# Fitting an antibody to a pentapeptide repeat protein

The binder covers a patch of loops and strands on a pentapeptide repeat-containing protein from Roseobacteraceae, where aromatic and aliphatic side chains lie among charged ones. All structures and outcomes here are a model's predictions, plausible but unverified by experiment.

Target: MKFDVKAASILSFALFAFTPMALAQMGAPTNRCDAKPRAGIDWHGCDLSHQDLSGVDLQGANLQGAKLSAAKLRGANLSKSDLREAELLGADLQNVDFSGADLRGAFLTKAQLGNNNFEGTLLEGAYFNNFQVCAVGSVGACK

Starting antibody Fv: VH: EVTLKESGPALVKPTQTLTLTCTFSGFSLSTYSVGVGWIRQPPGKALEWLANIWWNDKKYYNPSLKNRLTISKDTSKNQVVLTMTNMDPVDTATYYCARPRRFHIDVWGQGTMVTVSS VL: DIQMTQSPSSLSASVGDRVTITCLASEDITFFLAWYQQKPGKAPKLLIYADDYLESGVPSRFSGSGSGTDYTLTISSLQPEDFATYYCQQSRSKLFTFGGGTKVEIK

Predicted starting complex, target first:
Amino acid sequence: MKFDVKAASILSFALFAFTPMALAQMGAPTNRCDAKPRAGIDWHGCDLSHQDLSGVDLQGANLQGAKLSAAKLRGANLSKSDLREAELLGADLQNVDFSGADLRGAFLTKAQLGNNNFEGTLLEGAYFNNFQVCAVGSVGACK
Amino acid sequence: EVTLKESGPALVKPTQTLTLTCTFSGFSLSTYSVGVGWIRQPPGKALEWLANIWWNDKKYYNPSLKNRLTISKDTSKNQVVLTMTNMDPVDTATYYCARPRRFHIDVWGQGTMVTVSS
Amino acid sequence: DIQMTQSPSSLSASVGDRVTITCLASEDITFFLAWYQQKPGKAPKLLIYADDYLESGVPSRFSGSGSGTDYTLTISSLQPEDFATYYCQQSRSKLFTFGGGTKVEIK
Repeated sequence: MKFDVKAASILSFALFAFTPMALAQMGAPTNRCDAKPRAGIDWHGCDLSHQDLSGVDLQGANLQGAKLSAAKLRGANLSKSDLREAELLGADLQNVDFSGADLRGAFLTKAQLGNNNFEGTLLEGAYFNNFQVCAVGSVGACK
Repeated sequence: EVTLKESGPALVKPTQTLTLTCTFSGFSLSTYSVGVGWIRQPPGKALEWLANIWWNDKKYYNPSLKNRLTISKDTSKNQVVLTMTNMDPVDTATYYCARPRRFHIDVWGQGTMVTVSS
Repeated sequence: DIQMTQSPSSLSASVGDRVTITCLASEDITFFLAWYQQKPGKAPKLLIYADDYLESGVPSRFSGSGSGTDYTLTISSLQPEDFATYYCQQSRSKLFTFGGGTKVEIK
């Protein structure tokens, strides 16, 4: 019956989405920015500047437009995250996993890069740490 | 080569609506993180930013003028249009269109002088 | 909205002088300060962006410094072609603002 539960759970999934916790996480107007870091966290637009997020798991996080200037992210997992237009100005990004992340239009100006995984990373329009603006078609490297 | 060129009337009467068109070439406004904007400069005075429209159609206006300004784009024609309502002689200025980026404005048009008088 | 206060409004200097122009922001704009040069009858020209990054083709006698709210444009040895008006501009906000300008006149 596990397979039938998955097939029939379209309605169950919709009902689950109406729980107070699910509604709060689905964009109710609250300050999500105080939540503890975790995979899949919704931190879009949050001001996380200067925070110590070293080694945290942010896989698949929504960080679109987030302010991470001067944040410490050394060794963090940002794989498959949405970092479009995120501000990473002067951030410590050494050993960060960006594989599969969306960095289009992100600002890595003066960021510290080193030992980074950019496999499959979308970089079009990003400002790299050397002020290079990544060309159309930049995937895995700033072209 | 990237170029932007302003077109519109040289003379506008008080209370009329000014319509300015920016025609650009050498880039597409569908390019990520690119915009087109407007800046004006009254004779002998400082630069004043008016409005930007971005590749994703987000629009931003100078707060002191927001009720008078409308900016729009036609990406198929490589044009951006600014309208400014209820013109007054103090709005006499050179109007520039330009290409803003995140950190700066990297290309400017030559400017067009608009005089507002009866 | 972010206010930009530029000083001085004008100055006179001789060829070879070191010239400094200051720009104060009403709030922290670190990484988002640009400087422009404008000659009479011409559109502005970008000199410096991201506080201190020199635009390609701009002579090395131009430099930017500062962070937070306080910024300085320096011309280390003024040349005859540097006679112009200089503007600072912030892009930290999506609502851009310019300083009031500094007119540099050659003595």

Binder residues are marked HC (heavy chain) or LC (light chain), and unmarked residues belong to the target. Numbering is sequential along each chain. Every mutant is made from, and compared with, the current lead, initially the starting design.

## HC Y32F, HC F103R, LC D52E

Q: HC Tyr32 touches Arg104, Gly105 and Glu124; HC Phe103 covers Leu89, Phe107, Thr109 and Tyr127; LC Asp52 pairs with Lys110. Are these substitutions an upgrade?

A: No, a predicted downgrade. No reliable pose emerges, so contacts cannot explain it.

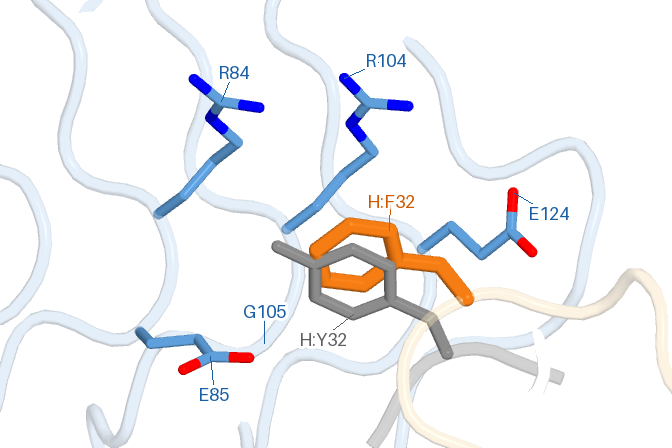
HC Y32F near Arg104, Gly105 and Glu124, with the old side chain gray, the new orange and target residues blue. Each close-up shows one of several predicted models, with close polar atoms joined by dashes; the description keeps to bonds found in a majority of the models.

## HC F103L, LC F32W

Q: HC Phe103, in CDR-H3, covers the Phe107 patch, and LC Phe32, in CDR-L1, touches Leu89. Does this mutant stick better?

A: Yes, predicted binding improves, making it the current lead. HC Leu103 leaves Leu89 but adds a backbone hydrogen bond to Tyr127, while LC Trp32 spans Glu87, Leu89 and Phe107. Together they may fit well enough to outweigh HC Arg102's lost salt bridge with Glu87.

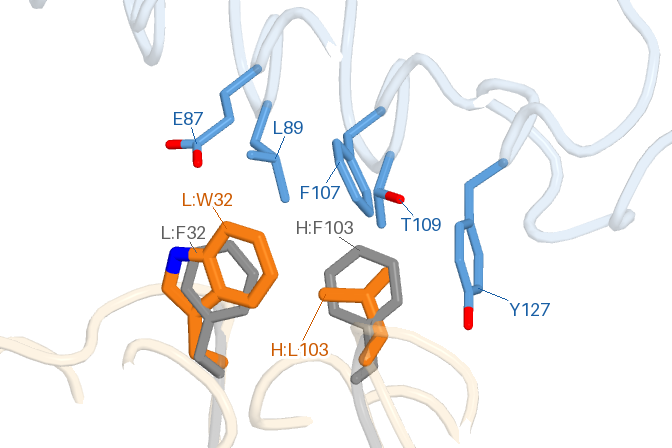
HC F103L and LC F32W beside Leu89, Phe107 and Tyr127.

## HC L103G, LC F31Y

Q: HC Leu103 contacts Phe107, Thr109 and Tyr127; LC Phe31 contacts Leu89, Gly90 and Lys110. Is this version a better binder?

A: No, it is predicted to be poorer. LC Tyr31 adds Ser69, but HC Gly103 only grazes Phe107, probably leaving the aromatic patch underfilled.

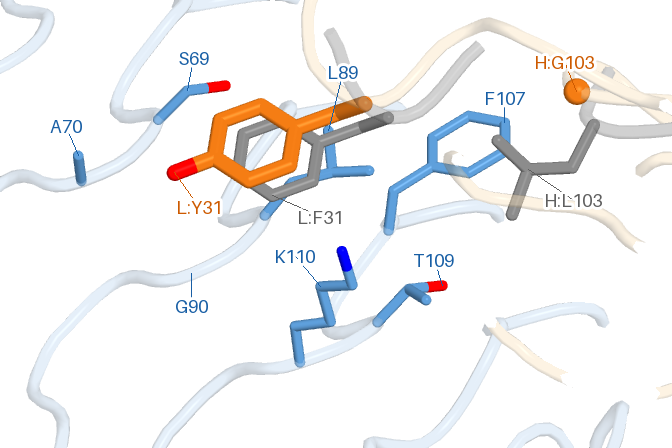
LC F31Y and HC L103G near Ser69, Leu89 and Phe107.

## HC T31V, HC N56D, HC R102L

Q: HC Thr31 brushes Glu124 and Val136, HC Asn56 brushes Glu85, and HC Arg102 leans on Phe107. What do these substitutions do to binding?

A: Modelled binding becomes far weaker. HC Val31 meets Val136 and HC Leu102 retains Phe107, but HC Asp56 sits near Glu85. Adding negative charge and removing positive charge may both hurt beside this acidic stretch.

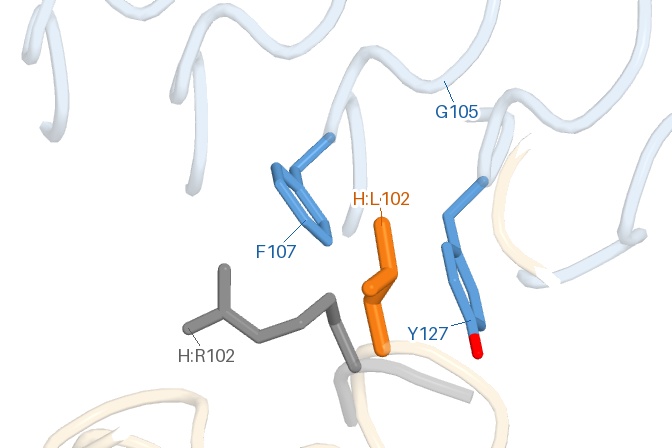
HC R102L with Gly105, Phe107 and Tyr127.

## HC L103F, LC Y53A

Q: HC Leu103 contacts Phe107, Thr109 and Tyr127, and LC Tyr53, in CDR-L2, rests against Phe131. If we replace both, do we lose affinity?

A: Yes, predicted affinity falls. HC Phe103 loses Thr109 and the backbone bond to Tyr127. LC Ala53 still reaches Phe131, presumably covering less of it. Either could be responsible.

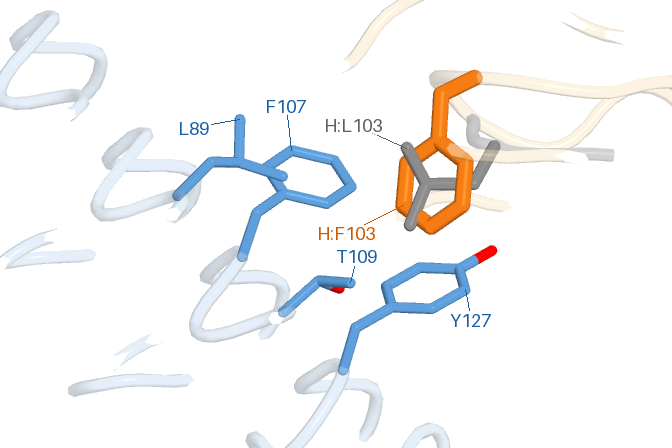
HC L103F among Leu89, Phe107, Thr109 and Tyr127.

## HC L103W, LC W32F

Q: HC Leu103 and LC Trp32 both press against Phe107. Is this pair of substitutions an upgrade?

A: No, a large predicted downgrade, with no dependable pose. Tryptophan may be too bulky at HC 103, and the smaller LC ring may also cost packing.

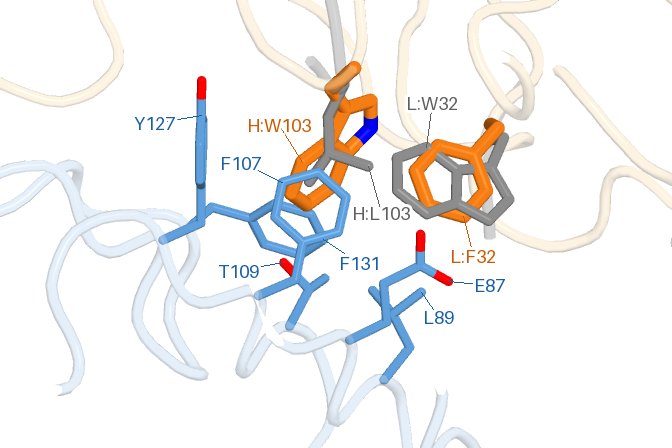
HC L103W and LC W32F around Leu89, Phe107 and Tyr127.

## LC F31M, LC R92D

Q: LC Phe31 covers Leu89, Gly90 and Lys110. LC Arg92, in CDR-L3, pairs with Glu87 but lies near positive Lys67. Does replacing them tighten binding?

A: No, computed binding is much worse. LC Asp92 forms a salt bridge with Lys67, but LC Met31 only skims its neighbours, and HC backbone bonds to Glu124 and Tyr127 disappear. The new charge pair apparently cannot compensate.

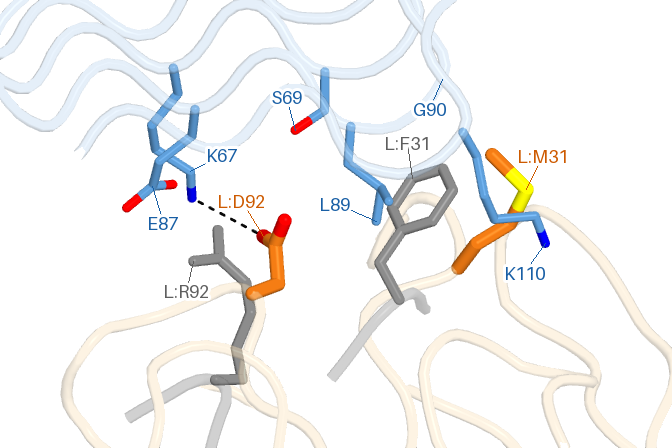
LC F31M and LC R92D near Lys67, Glu87, Leu89 and Lys110.

## LC A50V, LC D52T

Q: LC Ala50 touches Phe131 and makes a backbone hydrogen bond to Lys110, LC Asp52's salt-bridge partner. Does this mutant outdo the current lead?

A: No, it is a far poorer binder in the model and cannot be placed reliably. Crowding by valine or loss of the charge pair could explain this.

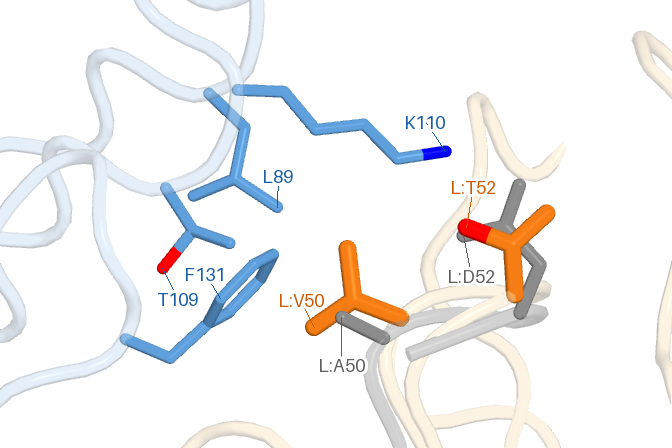
LC A50V and LC D52T beside Lys110 and Phe131.

## HC Y32S, HC S33L, HC L103Q

Q: In CDR-H1, HC Tyr32 contacts Arg104, Gly105 and Glu124, and HC Ser33 hydrogen-bonds to Gly125's backbone. HC Leu103 occupies the Phe107 patch. How does binding respond?

A: It is expected to weaken greatly, and the pose is uncertain. Removing a ring, a bonding hydroxyl and a hydrophobic contact together probably sacrifices too much.

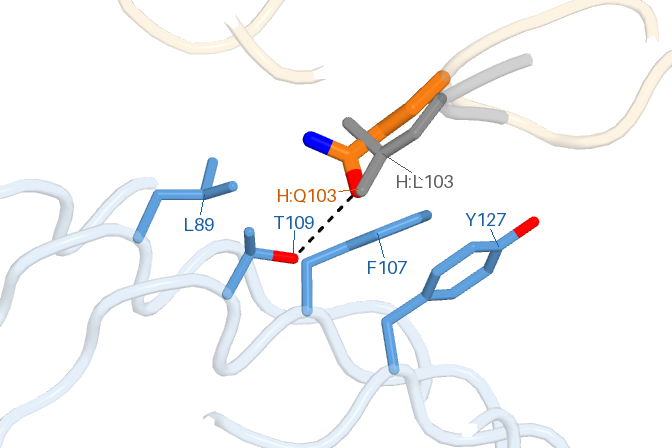
HC L103Q facing Phe107, Thr109 and Tyr127.

## HC S33P, HC L103D, LC W32L

Q: HC Ser33 bonds to Gly125, while HC Leu103 and LC Trp32 share Phe107. Do these substitutions cost affinity?

A: No, predicted affinity is roughly kept, and the current lead stays. The pose shifts: HC Pro33 reaches Val133, Cys134 and Ala135, and HC Thr31 bonds backbone to backbone with Val136. This may offset the reduced reach of HC Asp103 and LC Leu32.

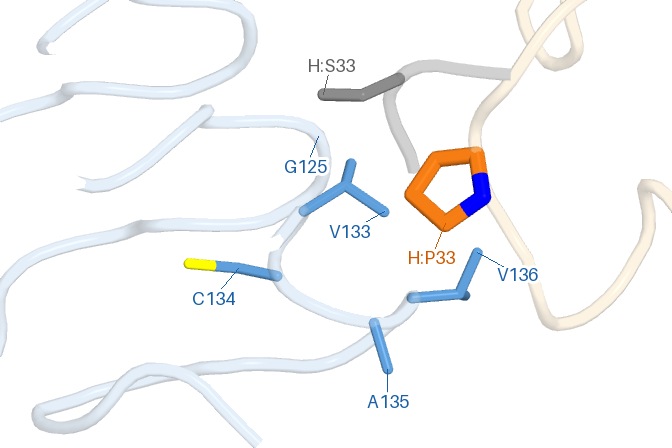
HC S33P near Gly125, Val133 and Ala135, with the old binder laid onto the new pose.

## HC L103K, LC F31S, LC Y53L

Q: HC Leu103 sits against Phe107, LC Phe31 against Leu89, and LC Tyr53 against Phe131. Is this mutant an upgrade?

A: No, a steep predicted downgrade without a trustworthy pose. Burying lysine's charge or losing the LC Phe31 ring are plausible causes, though neither is isolated.

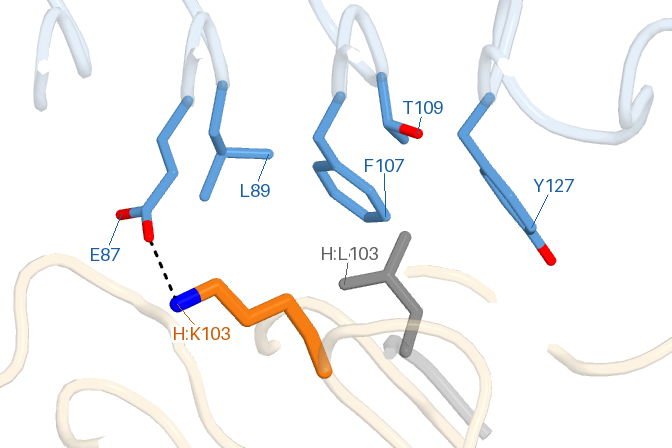
HC L103K near Glu87, Phe107 and Tyr127.

## HC T31H, LC A50W

Q: HC Thr31 grazes Glu124 and Val136, and LC Ala50 adjoins Lys110 and Phe131. Do larger side chains help the binder stick?

A: No, predicted binding is far worse, and the model settles on no pose. As with valine, LC 50 may lack room, although HC His31 could contribute.

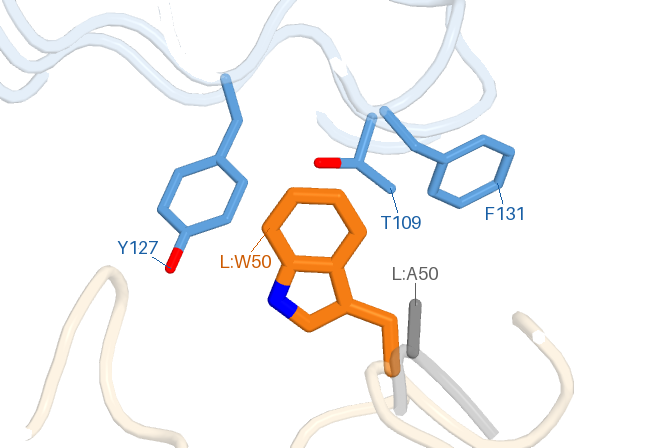
LC A50W near Thr109, Tyr127 and Phe131, with the mutant laid onto the earlier pose.

## HC S33L, HC L103F

Q: HC Ser33 bonds to Gly125's backbone, and HC Leu103 makes a backbone bond to Tyr127. Is this version the better binder?

A: No, it is modelled as poorer. HC Leu33 gains Tyr127 and HC Phe103 gains Leu89, but both hydrogen bonds vanish, as does HC His104's bond to Tyr127. Extra bulk seems a poor trade for them.

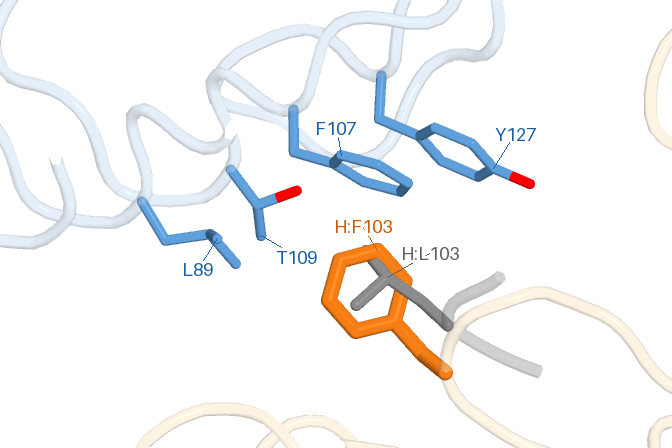
HC L103F against Leu89, Phe107 and Tyr127.

## HC H104L, LC Y49I, LC E55L

Q: HC His104 hydrogen-bonds to Tyr127, framework residue LC Tyr49 bonds to Phe131's backbone, and LC Glu55 has no lasting target contact. What happens to binding?

A: Predicted binding strengthens, and this mutant becomes the current lead. LC Ile49 lies against Phe131, while neither new leucine steadily touches the target. A more hydrophobic setting may suit Phe131, but with hydrogen bonds lost, contacts alone do not explain the gain.

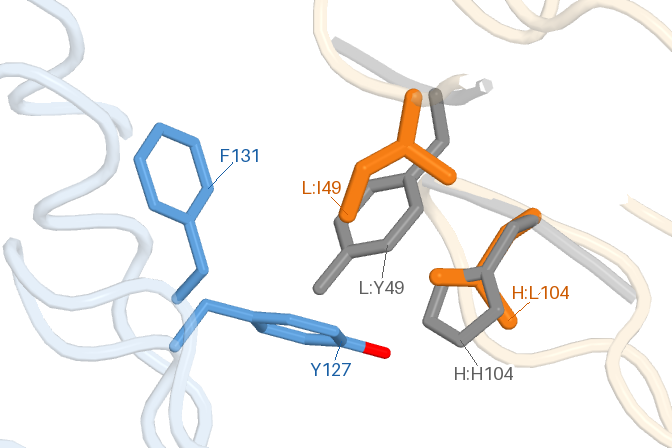
LC Y49I and HC H104L with Tyr127 and Phe131.

## HC S33N, LC Y53L

Q: HC Ser33 bonds to Gly125, and LC Tyr53 touches Phe131. If we substitute both, do we lose affinity?

A: No, predicted affinity rises, making this the current lead. HC Asn33 bonds to the backbones of Gly105 and Gly125 and touches Phe107. LC Leu53 meets Lys110 and Phe131, and LC Leu55 now reaches Phe131. Both the bridging amide and the aliphatic packing may help.

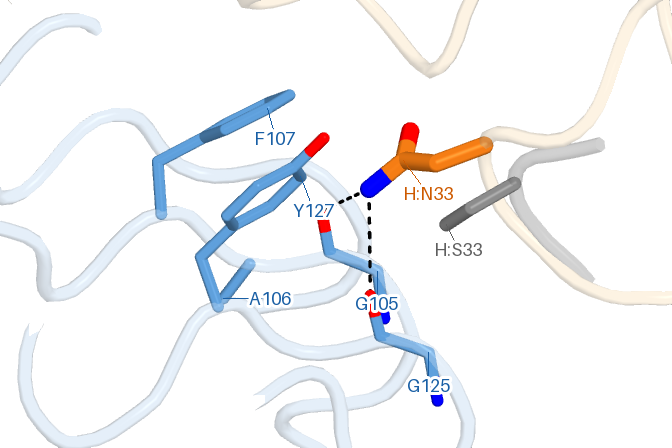
HC S33N among Gly105, Phe107 and Gly125.

## HC R101G, HC L104Y

Q: HC Arg101 touches Val133 and makes a backbone bond to Tyr127, which HC Leu104 only brushes. Is this mutant an upgrade?

A: No, more of a predicted sidegrade, so the current lead stays. HC Tyr104 rests on Tyr127 while HC Gly101 hardly reaches it, so gain and loss may cancel.

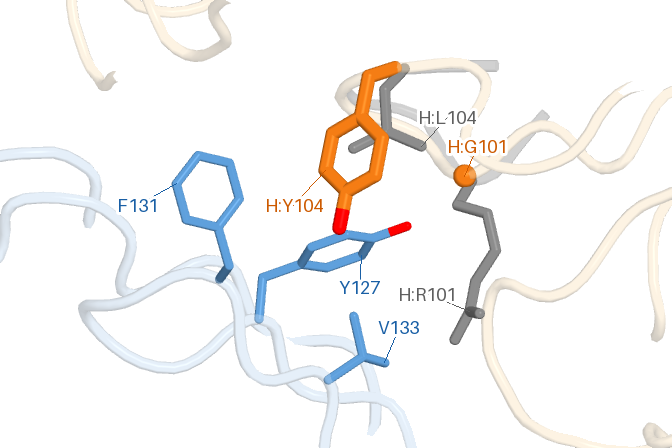
HC R101G and HC L104Y near Tyr127, Phe131 and Val133.

## What this target wants

The best design carries HC S33N, HC F103L, HC H104L, LC F32W, LC Y49I, LC Y53L and LC E55L. It is predicted to bind far better than the start, through a confidently modelled interface.

Final sequence: VH: EVTLKESGPALVKPTQTLTLTCTFSGFSLSTYNVGVGWIRQPPGKALEWLANIWWNDKKYYNPSLKNRLTISKDTSKNQVVLTMTNMDPVDTATYYCARPRRLLIDVWGQGTMVTVSS VL: DIQMTQSPSSLSASVGDRVTITCLASEDITFWLAWYQQKPGKAPKLLIIADDLLLSGVPSRFSGSGSGTDYTLTISSLQPEDFATYYCQQSRSKLFTFGGGTKVEIK

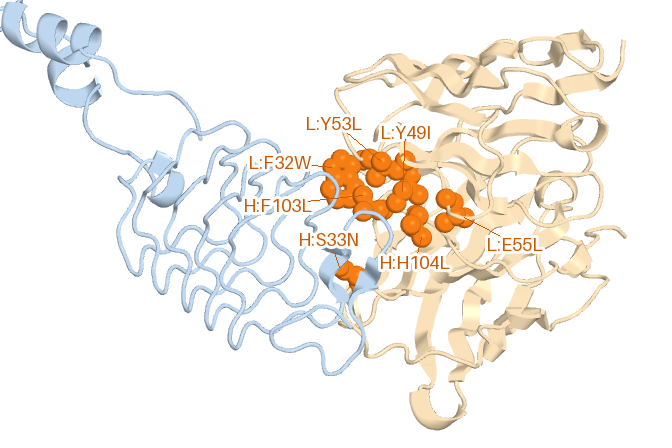
The final complex, with the target pale blue, the binder pale orange and side chains that differ from the start as orange spheres.

Because substitutions come in groups, each positional preference is an inference. The predictions favor leucine at HC 103 against Phe107 and Tyr127, with aromatic LC Phe31 and LC Trp32 over Leu89. Aliphatic side chains at LC 49, LC 53 and LC 55 surround Phe131, while HC Tyr32 covers Arg104 and HC Trp55 covers Glu85. Among polar contacts, they favor HC Asn33 bridging the Gly105 and Gly125 backbones, HC Arg102 pairing with Glu87, and LC Asp52 pairing with Lys110.

They disfavor mutants that enlarge LC Ala50, remove the ring at LC 31, place an acid beside Glu85, or put glycine, glutamine, an aromatic ring or a positive charge at HC 103. Aspartate there breaks even, but in a mutant with a shifted pose.